Mutating a nanobody against a DUF2442 protein

The target is a bacterial DUF2442 domain-containing protein.

Target sequence: MNISDVRPGESAINVFFSEDTLSVDLNDGRTITVPLAWFPRLLHATPGQRENWKICGGGFGIHWPDIDEDLSTAGLLRGAPAPKALSNVA

Starting nanobody, numbered sequentially along the chain: EVQLVESGGGLVQAGGSLRLSCAASGFTVGSTLMGWYRQAPGKQRVVVASINKDGNPIYPDSVKGRFTISRDNAKNTVYLQMNSLKPEDTAVYYCAKLRTSPDSKIHWGQGTQVTVSS

Computed backbone of the complex, before any changes:
Amino acid sequence: MNISDVRPGESAINVFFSEDTLSVDLNDGRTITVPLAWFPRLLHATPGQRENWKICGGGFGIHWPDIDEDLSTAGLLRGAPAPKALSNVA
Amino acid sequence: EVQLVESGGGLVQAGGSLRLSCAASGFTVGSTLMGWYRQAPGKQRVVVASINKDGNPIYPDSVKGRFTISRDNAKNTVYLQMNSLKPEDTAVYYCAKLRTSPDSKIHWGQGTQVTVSS
């Protein structure tokens, strides 16, 4: 059986940045760090825009309303870069 | 040394109110991102309120309109006002100083129990 669902311990509790990384703390104690360059809207955002994140999806999503960016903890945990984070499908 | 000390938890009947306090030391609450979290038995620890440096609060839908995060920078204290409490709000509530860089860590308080009886 192929189970690709997020697990209960994989909800986001914090988001922070370095000069070139995005990091997300999970409620099971892990931290996921990925290159900021994977997310151009975040890369070019101001510090205030980056800080204005909201936890959504019961902890499994992160939304930045100022730049209309969304990430999932499932996507981050797979470790696959999402160079096409935008979808042109309406 | 960063310390967070929660108080104000207890037993309350459904429909009641509680005000949690988080006295902070070792840093200034107004200069960082602060949050309130809860963990019910058998459940994950989840955010119920946060407040950024600008004082802007964020709430999940489950508590929006019932819970209010605030801070008093002069007392270096963060509050969670909980109104219209429901049995599903029963949990250990934690105050947290969230990290803003890789060189720091999340600091958690010891937690305070909130029990809402039906």

Every structure and outcome here is a computed prediction, not a laboratory measurement.

What does N52Y+I106R do to the starting nanobody?

Result: The candidate ranks worse. In the starting design, binder Asn52 in the CDR2 loop only grazes the target, while Ile106 in CDR3 rests against target Ile13 and Asp25. With an aromatic ring and a positive charge in their places, the nanobody cannot be positioned reliably, so there are no new contacts to interpret.

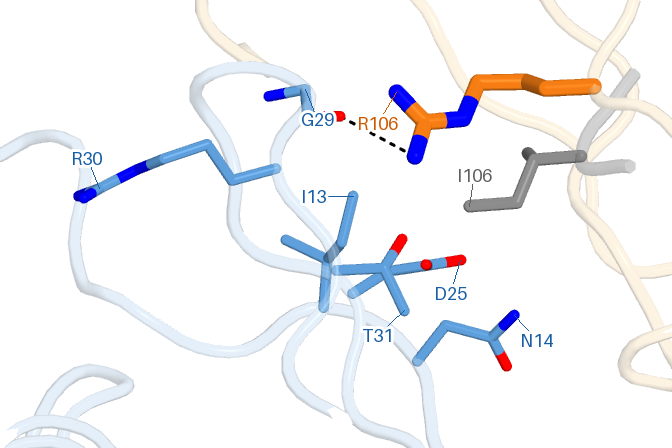
I106R is shown with the old side chain in gray, the new one in orange, and target residues including Ile13 and Asp25 in blue. Each close-up shows one of several predicted models, with close polar atoms joined by dashes; only those that persist from model to model count as bonds in the text.

What if the same tyrosine has a different partner, in N52Y+L98W?

Result: This also ranks worse than the start, with no dependable placement. Binder Leu98 in CDR3 normally lies against target Asn14. Tryptophan may be too bulky there, though its effect cannot be separated from the tyrosine's.

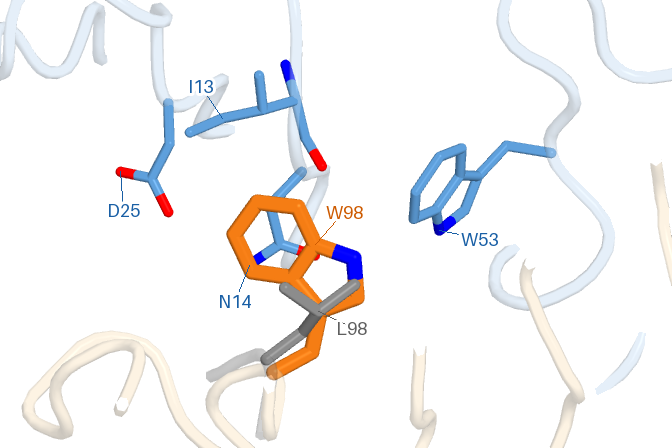
L98W is overlaid on the earlier pose, near target Ile13, Asn14 and Trp53.

How does P57T+I106R fare?

Result: The modelled interface deteriorates, and the pose is again uncertain. Binder Pro57 in CDR2 has no steady contact to lose, so suspicion falls on Arg106, whose charge may sit poorly beside the target's hydrophobic Ile13.

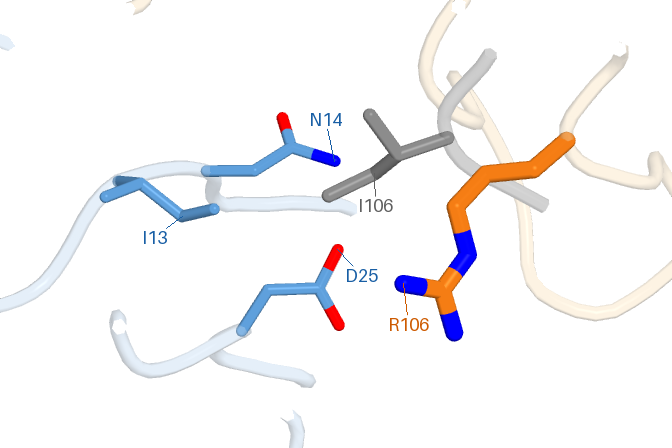
I106R appears beside target Ile13, Asn14 and Asp25.

What comes of shrinking one side chain and enlarging another with L33S+L98Y?

Result: The ranking is essentially unchanged, and the start remains the incumbent. Binder Ser33 in CDR1 meets target Asn14, which leucine only brushed, and Tyr98 reaches target Ile13 as well as Asn14. However, the nanobody shifts, separating its framework residues Tyr37 from target Ile13 and Val47 from target Ile55. The gains and losses may cancel.

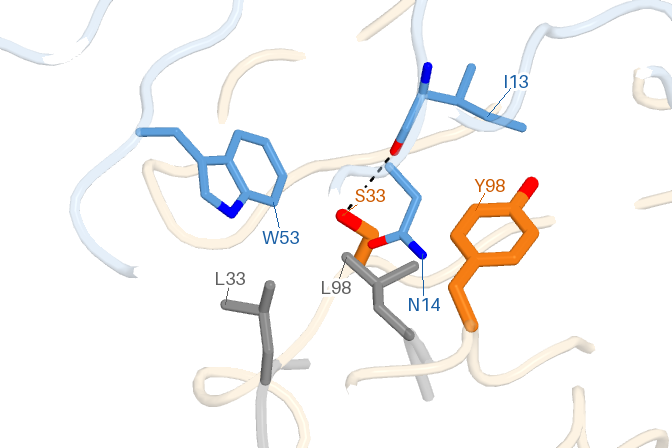
L33S+L98Y is shown with target Ile13, Asn14 and Trp53.

What happens when two isoleucines turn polar in I58N+I106T?

Result: The modelled interface improves, making this the incumbent. Binder Asn58 in CDR2 lies against target Lys54 as isoleucine did, while Thr106 gives up the packing on target Ile13 and Asp25 and only skims the surface. Polar side chains may suit these spots near charged residues, but the contacts do not explain the gain.

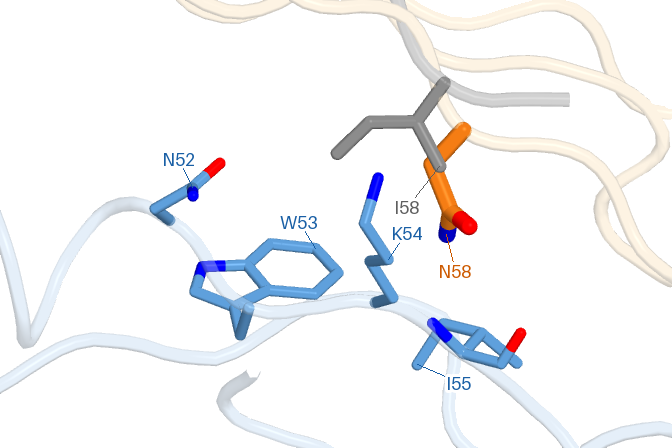
I58N sits near target Trp53, Lys54 and Ile55.

Does a more hydrophobic CDR2, through N52L+N58W, make a difference?

Result: It ranks far worse. Binder Asn52 lies close to target Glu51, and binder Asn58 against target Lys54. Leucine and tryptophan may be poor matches for those charged neighbours, but no trustworthy pose emerges to confirm it.

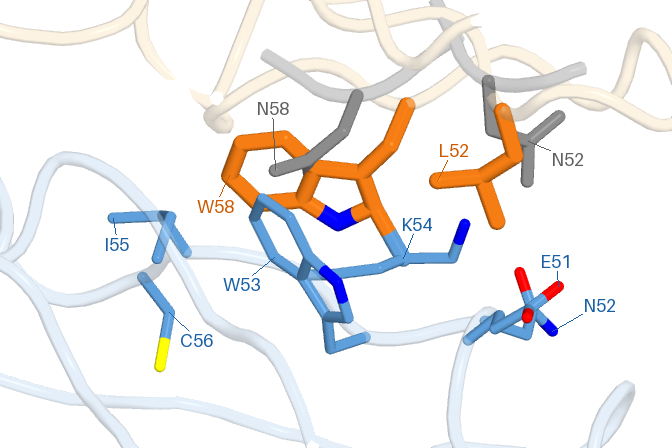
N52L+N58W is drawn with the target stretch from Glu51 to Cys56.

Where does K53N+S101M land?

Result: It ranks worse than the incumbent. Binder Lys53 in CDR2 forms a salt bridge with target Glu51, which the shorter, neutral asparagine hardly reaches. In CDR3, Met101 only grazes target Phe16, as serine did. The lost charge pair is the likelier cause.

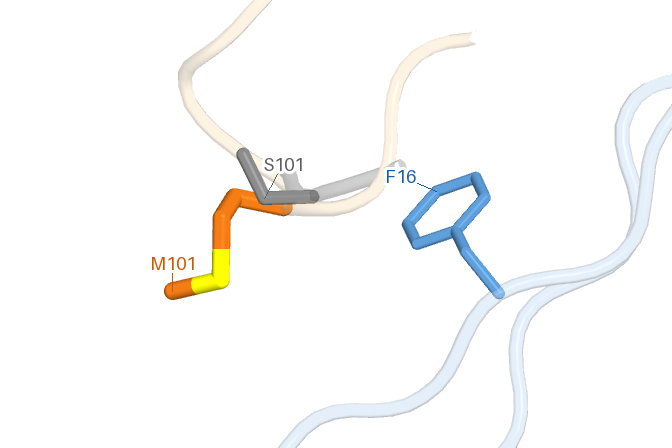
S101M is shown next to target Phe16.

What is the effect of introducing aspartates with N52D+R99D?

Result: The modelled interface deteriorates sharply, leaving no reliable pose. In the incumbent, CDR3 residue Arg99 forms a salt bridge with target Asp25, lies against Phe16, and hydrogen-bonds to Thr31 and, through its own backbone, Asn14. Aspartate lacks that reach and would probably repel Asp25. Binder Asp52 may likewise repel target Glu51.

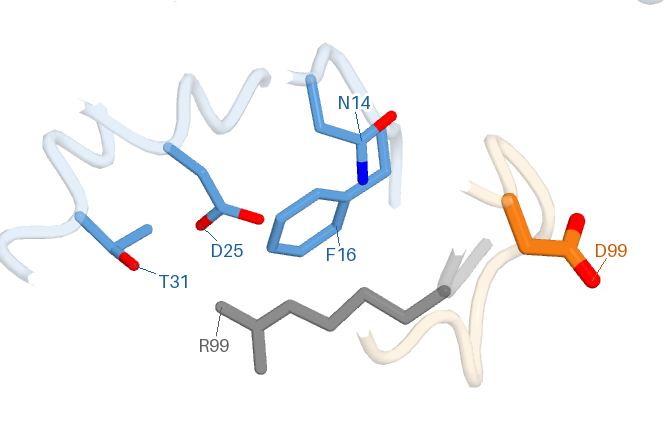
R99D appears among target Asn14, Phe16, Asp25 and Thr31.

And what about hydrophobic residues in that part of CDR3, with R99F+T100I?

Result: This candidate also ranks far worse and cannot be placed with confidence. Phenylalanine could in principle stack on target Phe16, but it cannot supply the salt bridge or side-chain hydrogen bond of binder Arg99. Binder Thr100 only brushes target Phe16 and Phe17, so losing arginine probably matters more.

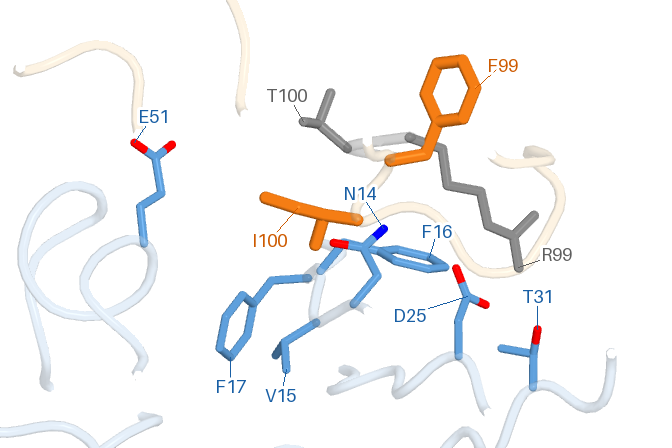
R99F+T100I is overlaid on the earlier pose, near target Phe16, Phe17 and Asp25.

How does L33N+N52Y compare with the incumbent?

Result: It ranks better and takes over. Where asparagine made little contact, binder Tyr52 nestles against target Ile13, Trp53 and Ile55 and hydrogen-bonds to the Ile13 backbone. Tyrosine seems suited to this patch, offering a ring for the hydrophobic side chains and a hydroxyl for the backbone. Binder Asn33 keeps leucine's contact with target Trp53.

The nanobody also shifts: its Asp54 gains a salt bridge with target Lys54, while its Tyr37 loses a hydrogen bond to the target's Ile13 backbone. Since N52Y appeared earlier in candidates that ranked worse, its value probably depends on the surrounding residues.

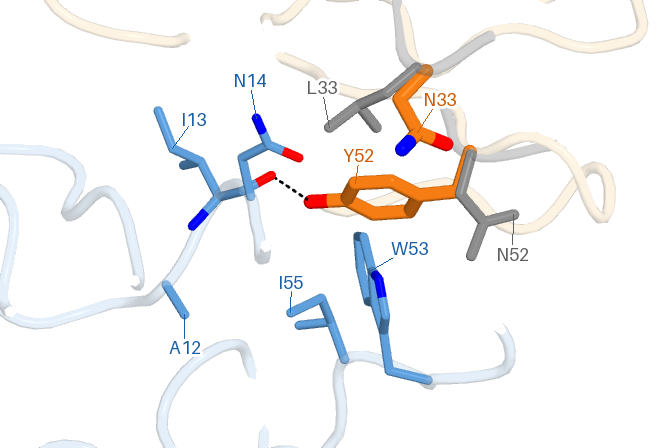
L33N+N52Y is shown near target Ile13, Trp53 and Ile55, with the old binder overlaid on the new pose.

What if leucine returns and the ring grows, in N33L+Y52W?

Result: The modelled interface deteriorates. The pose changes, and binder Trp52 leaves the hydrophobic patch to touch and hydrogen-bond with target Glu51. Binder Leu33 only skims target Trp53, and binder Lys53 loses its salt bridge. Tryptophan may not fit where tyrosine does, or the fit may require Asn33.

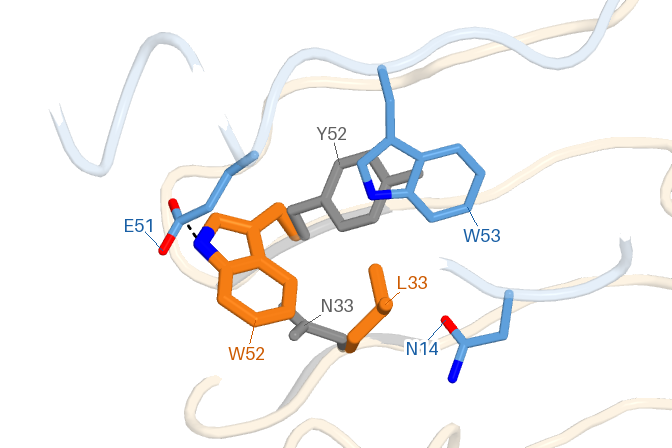
N33L+Y52W is shown near target Asn14, Glu51 and Trp53, with the old binder overlaid.

What does D54N+P57T do in CDR2?

Result: The candidate ranks better, and both mutations carry forward. Binder Asn54 trades aspartate's salt bridge with target Lys54 for hydrogen bonds to the target backbone at Glu51 and Trp53. An amide can donate hydrogen bonds where a carboxylate cannot, which may explain the gain. Binder Thr57, like proline, makes no lasting contact, though it could affect the loop's shape. Binder Asn56 now bonds to the target's Trp53 backbone and rests on Lys54, and binder Asn33 bonds to target Asn14.

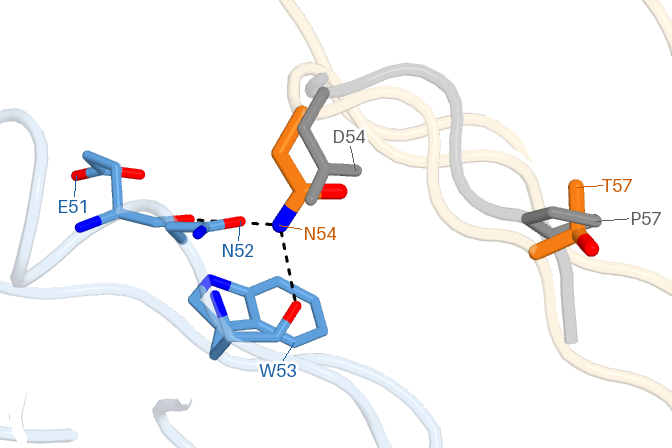
D54N+P57T is shown near target Glu51, Asn52 and Trp53, with the old binder overlaid.

How does the design respond to N56S+P102W?

Result: It ranks far worse. The shorter binder Ser56 loses the bond to the target's Trp53 backbone and scarcely reaches Lys54. In CDR3, Pro102 sits against target Phe16 and Ser18, whereas tryptophan merely brushes Glu51. The nanobody moves, and its Asn54 loses the bond to the target's Glu51 backbone. Either mutation could be responsible.

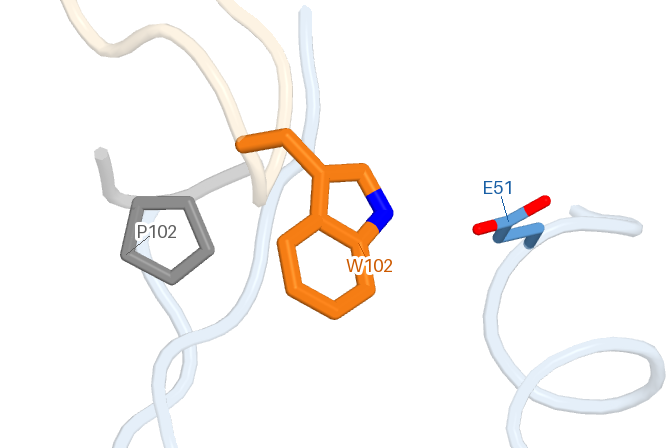
P102W is shown with target Glu51 and the old binder overlaid.

What follows from moving the CDR3 proline with T100P+P102D?

Result: The modelled interface deteriorates greatly, with no credible pose. Aspartate puts a charge where binder Pro102 met the ring of target Phe16. Proline in place of the lightly touching Thr100 may also distort the binder's backbone next to Arg99.

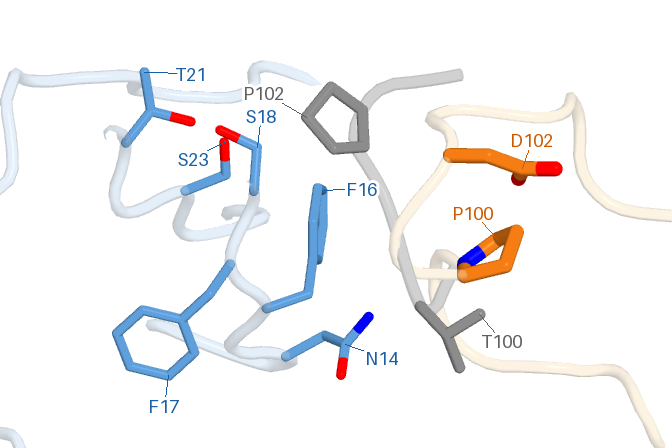
T100P+P102D is overlaid on the earlier pose, near target Phe16, Phe17 and Ser18.

Do the polar swaps T32N+T100S change anything?

Result: The modelled interface improves, giving a new incumbent. Binder position 32 in CDR1 has no steady contact before or after, and Ser100 grazes target Phe16 and Phe17 as threonine did. The neighbouring binder Asn33 gains a hydrogen bond to the target's Val15 backbone, so the benefit may be indirect, and neither mutation can be credited alone.

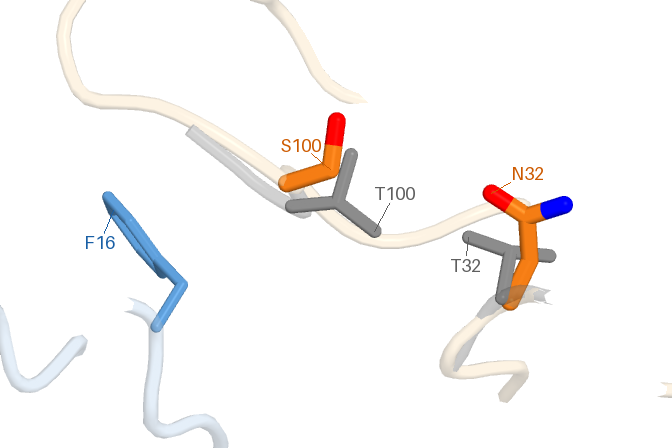
T32N+T100S is drawn with target Phe16.

What does N33R+N56T bring?

Result: This candidate ranks far worse. Binder Arg33 keeps the bond to the target's Val15 backbone, loses the one to Asn14, and reaches Trp53 and Glu51, forming a salt bridge with the latter. But the pose shifts, pulling binder Tyr52 off target Ile13 and Ile55, and binder Thr56 lacks asparagine's hold on target Trp53 and Lys54. The new contacts apparently do not repay those losses.

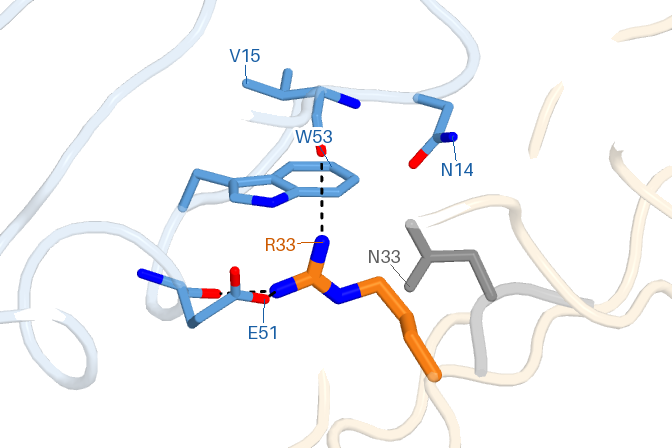
N33R appears among target Asn14, Val15, Glu51 and Trp53.

The best design overall carries T32N+L33N+N52Y+D54N+P57T+I58N+T100S+I106T. It ranks far better than the start, and its interface is predicted with confidence.

Final sequence: EVQLVESGGGLVQAGGSLRLSCAASGFTVGSNNMGWYRQAPGKQRVVVASIYKNGNTNYPDSVKGRFTISRDNAKNTVYLQMNSLKPEDTAVYYCAKLRSSPDSKTHWGQGTQVTVSS

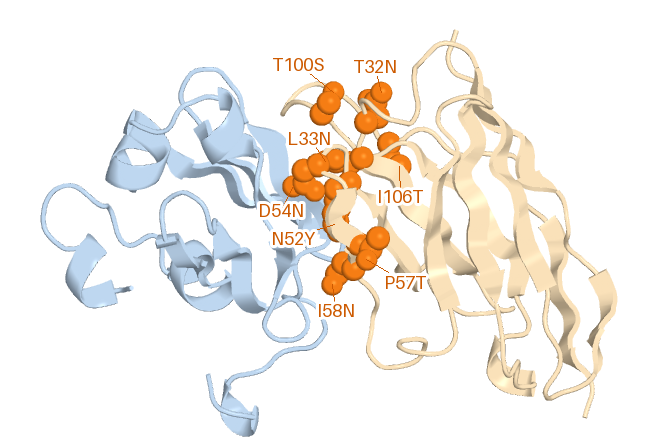
The final complex shows the target in pale blue and the binder in pale orange, with mutated side chains as orange spheres.

For this target, the predictions favor a binder that grips the strand residues from Ile13 to Phe16 together with the stretch from Glu51 to Ile55. In CDR3, that means a long, positive Arg99 to pair with target Asp25, Leu98 against target Asn14, and a compact Pro102 against target Phe16 and Ser18. In CDR2, it means Tyr52 on the hydrophobic patch of target Ile13, Trp53 and Ile55, an arrangement seen only alongside binder Asn33.

Around these anchors, the predictions favor small, neutral amides. Binder Asn33, Asn54 and Asn56 all hydrogen-bond to the target's backbone, while Asn58 rests against target Ile55.

Because the mutations came in pairs, the cautions are inferences. The predictions argue against replacing binder Arg99, Pro102, Asn56 or Lys53, putting tryptophan at 52, 58 or 98, or putting arginine at 33 or 106. Even a new salt bridge looks like a poor trade when the tyrosine's packing and nearby backbone hydrogen bonds are lost with it.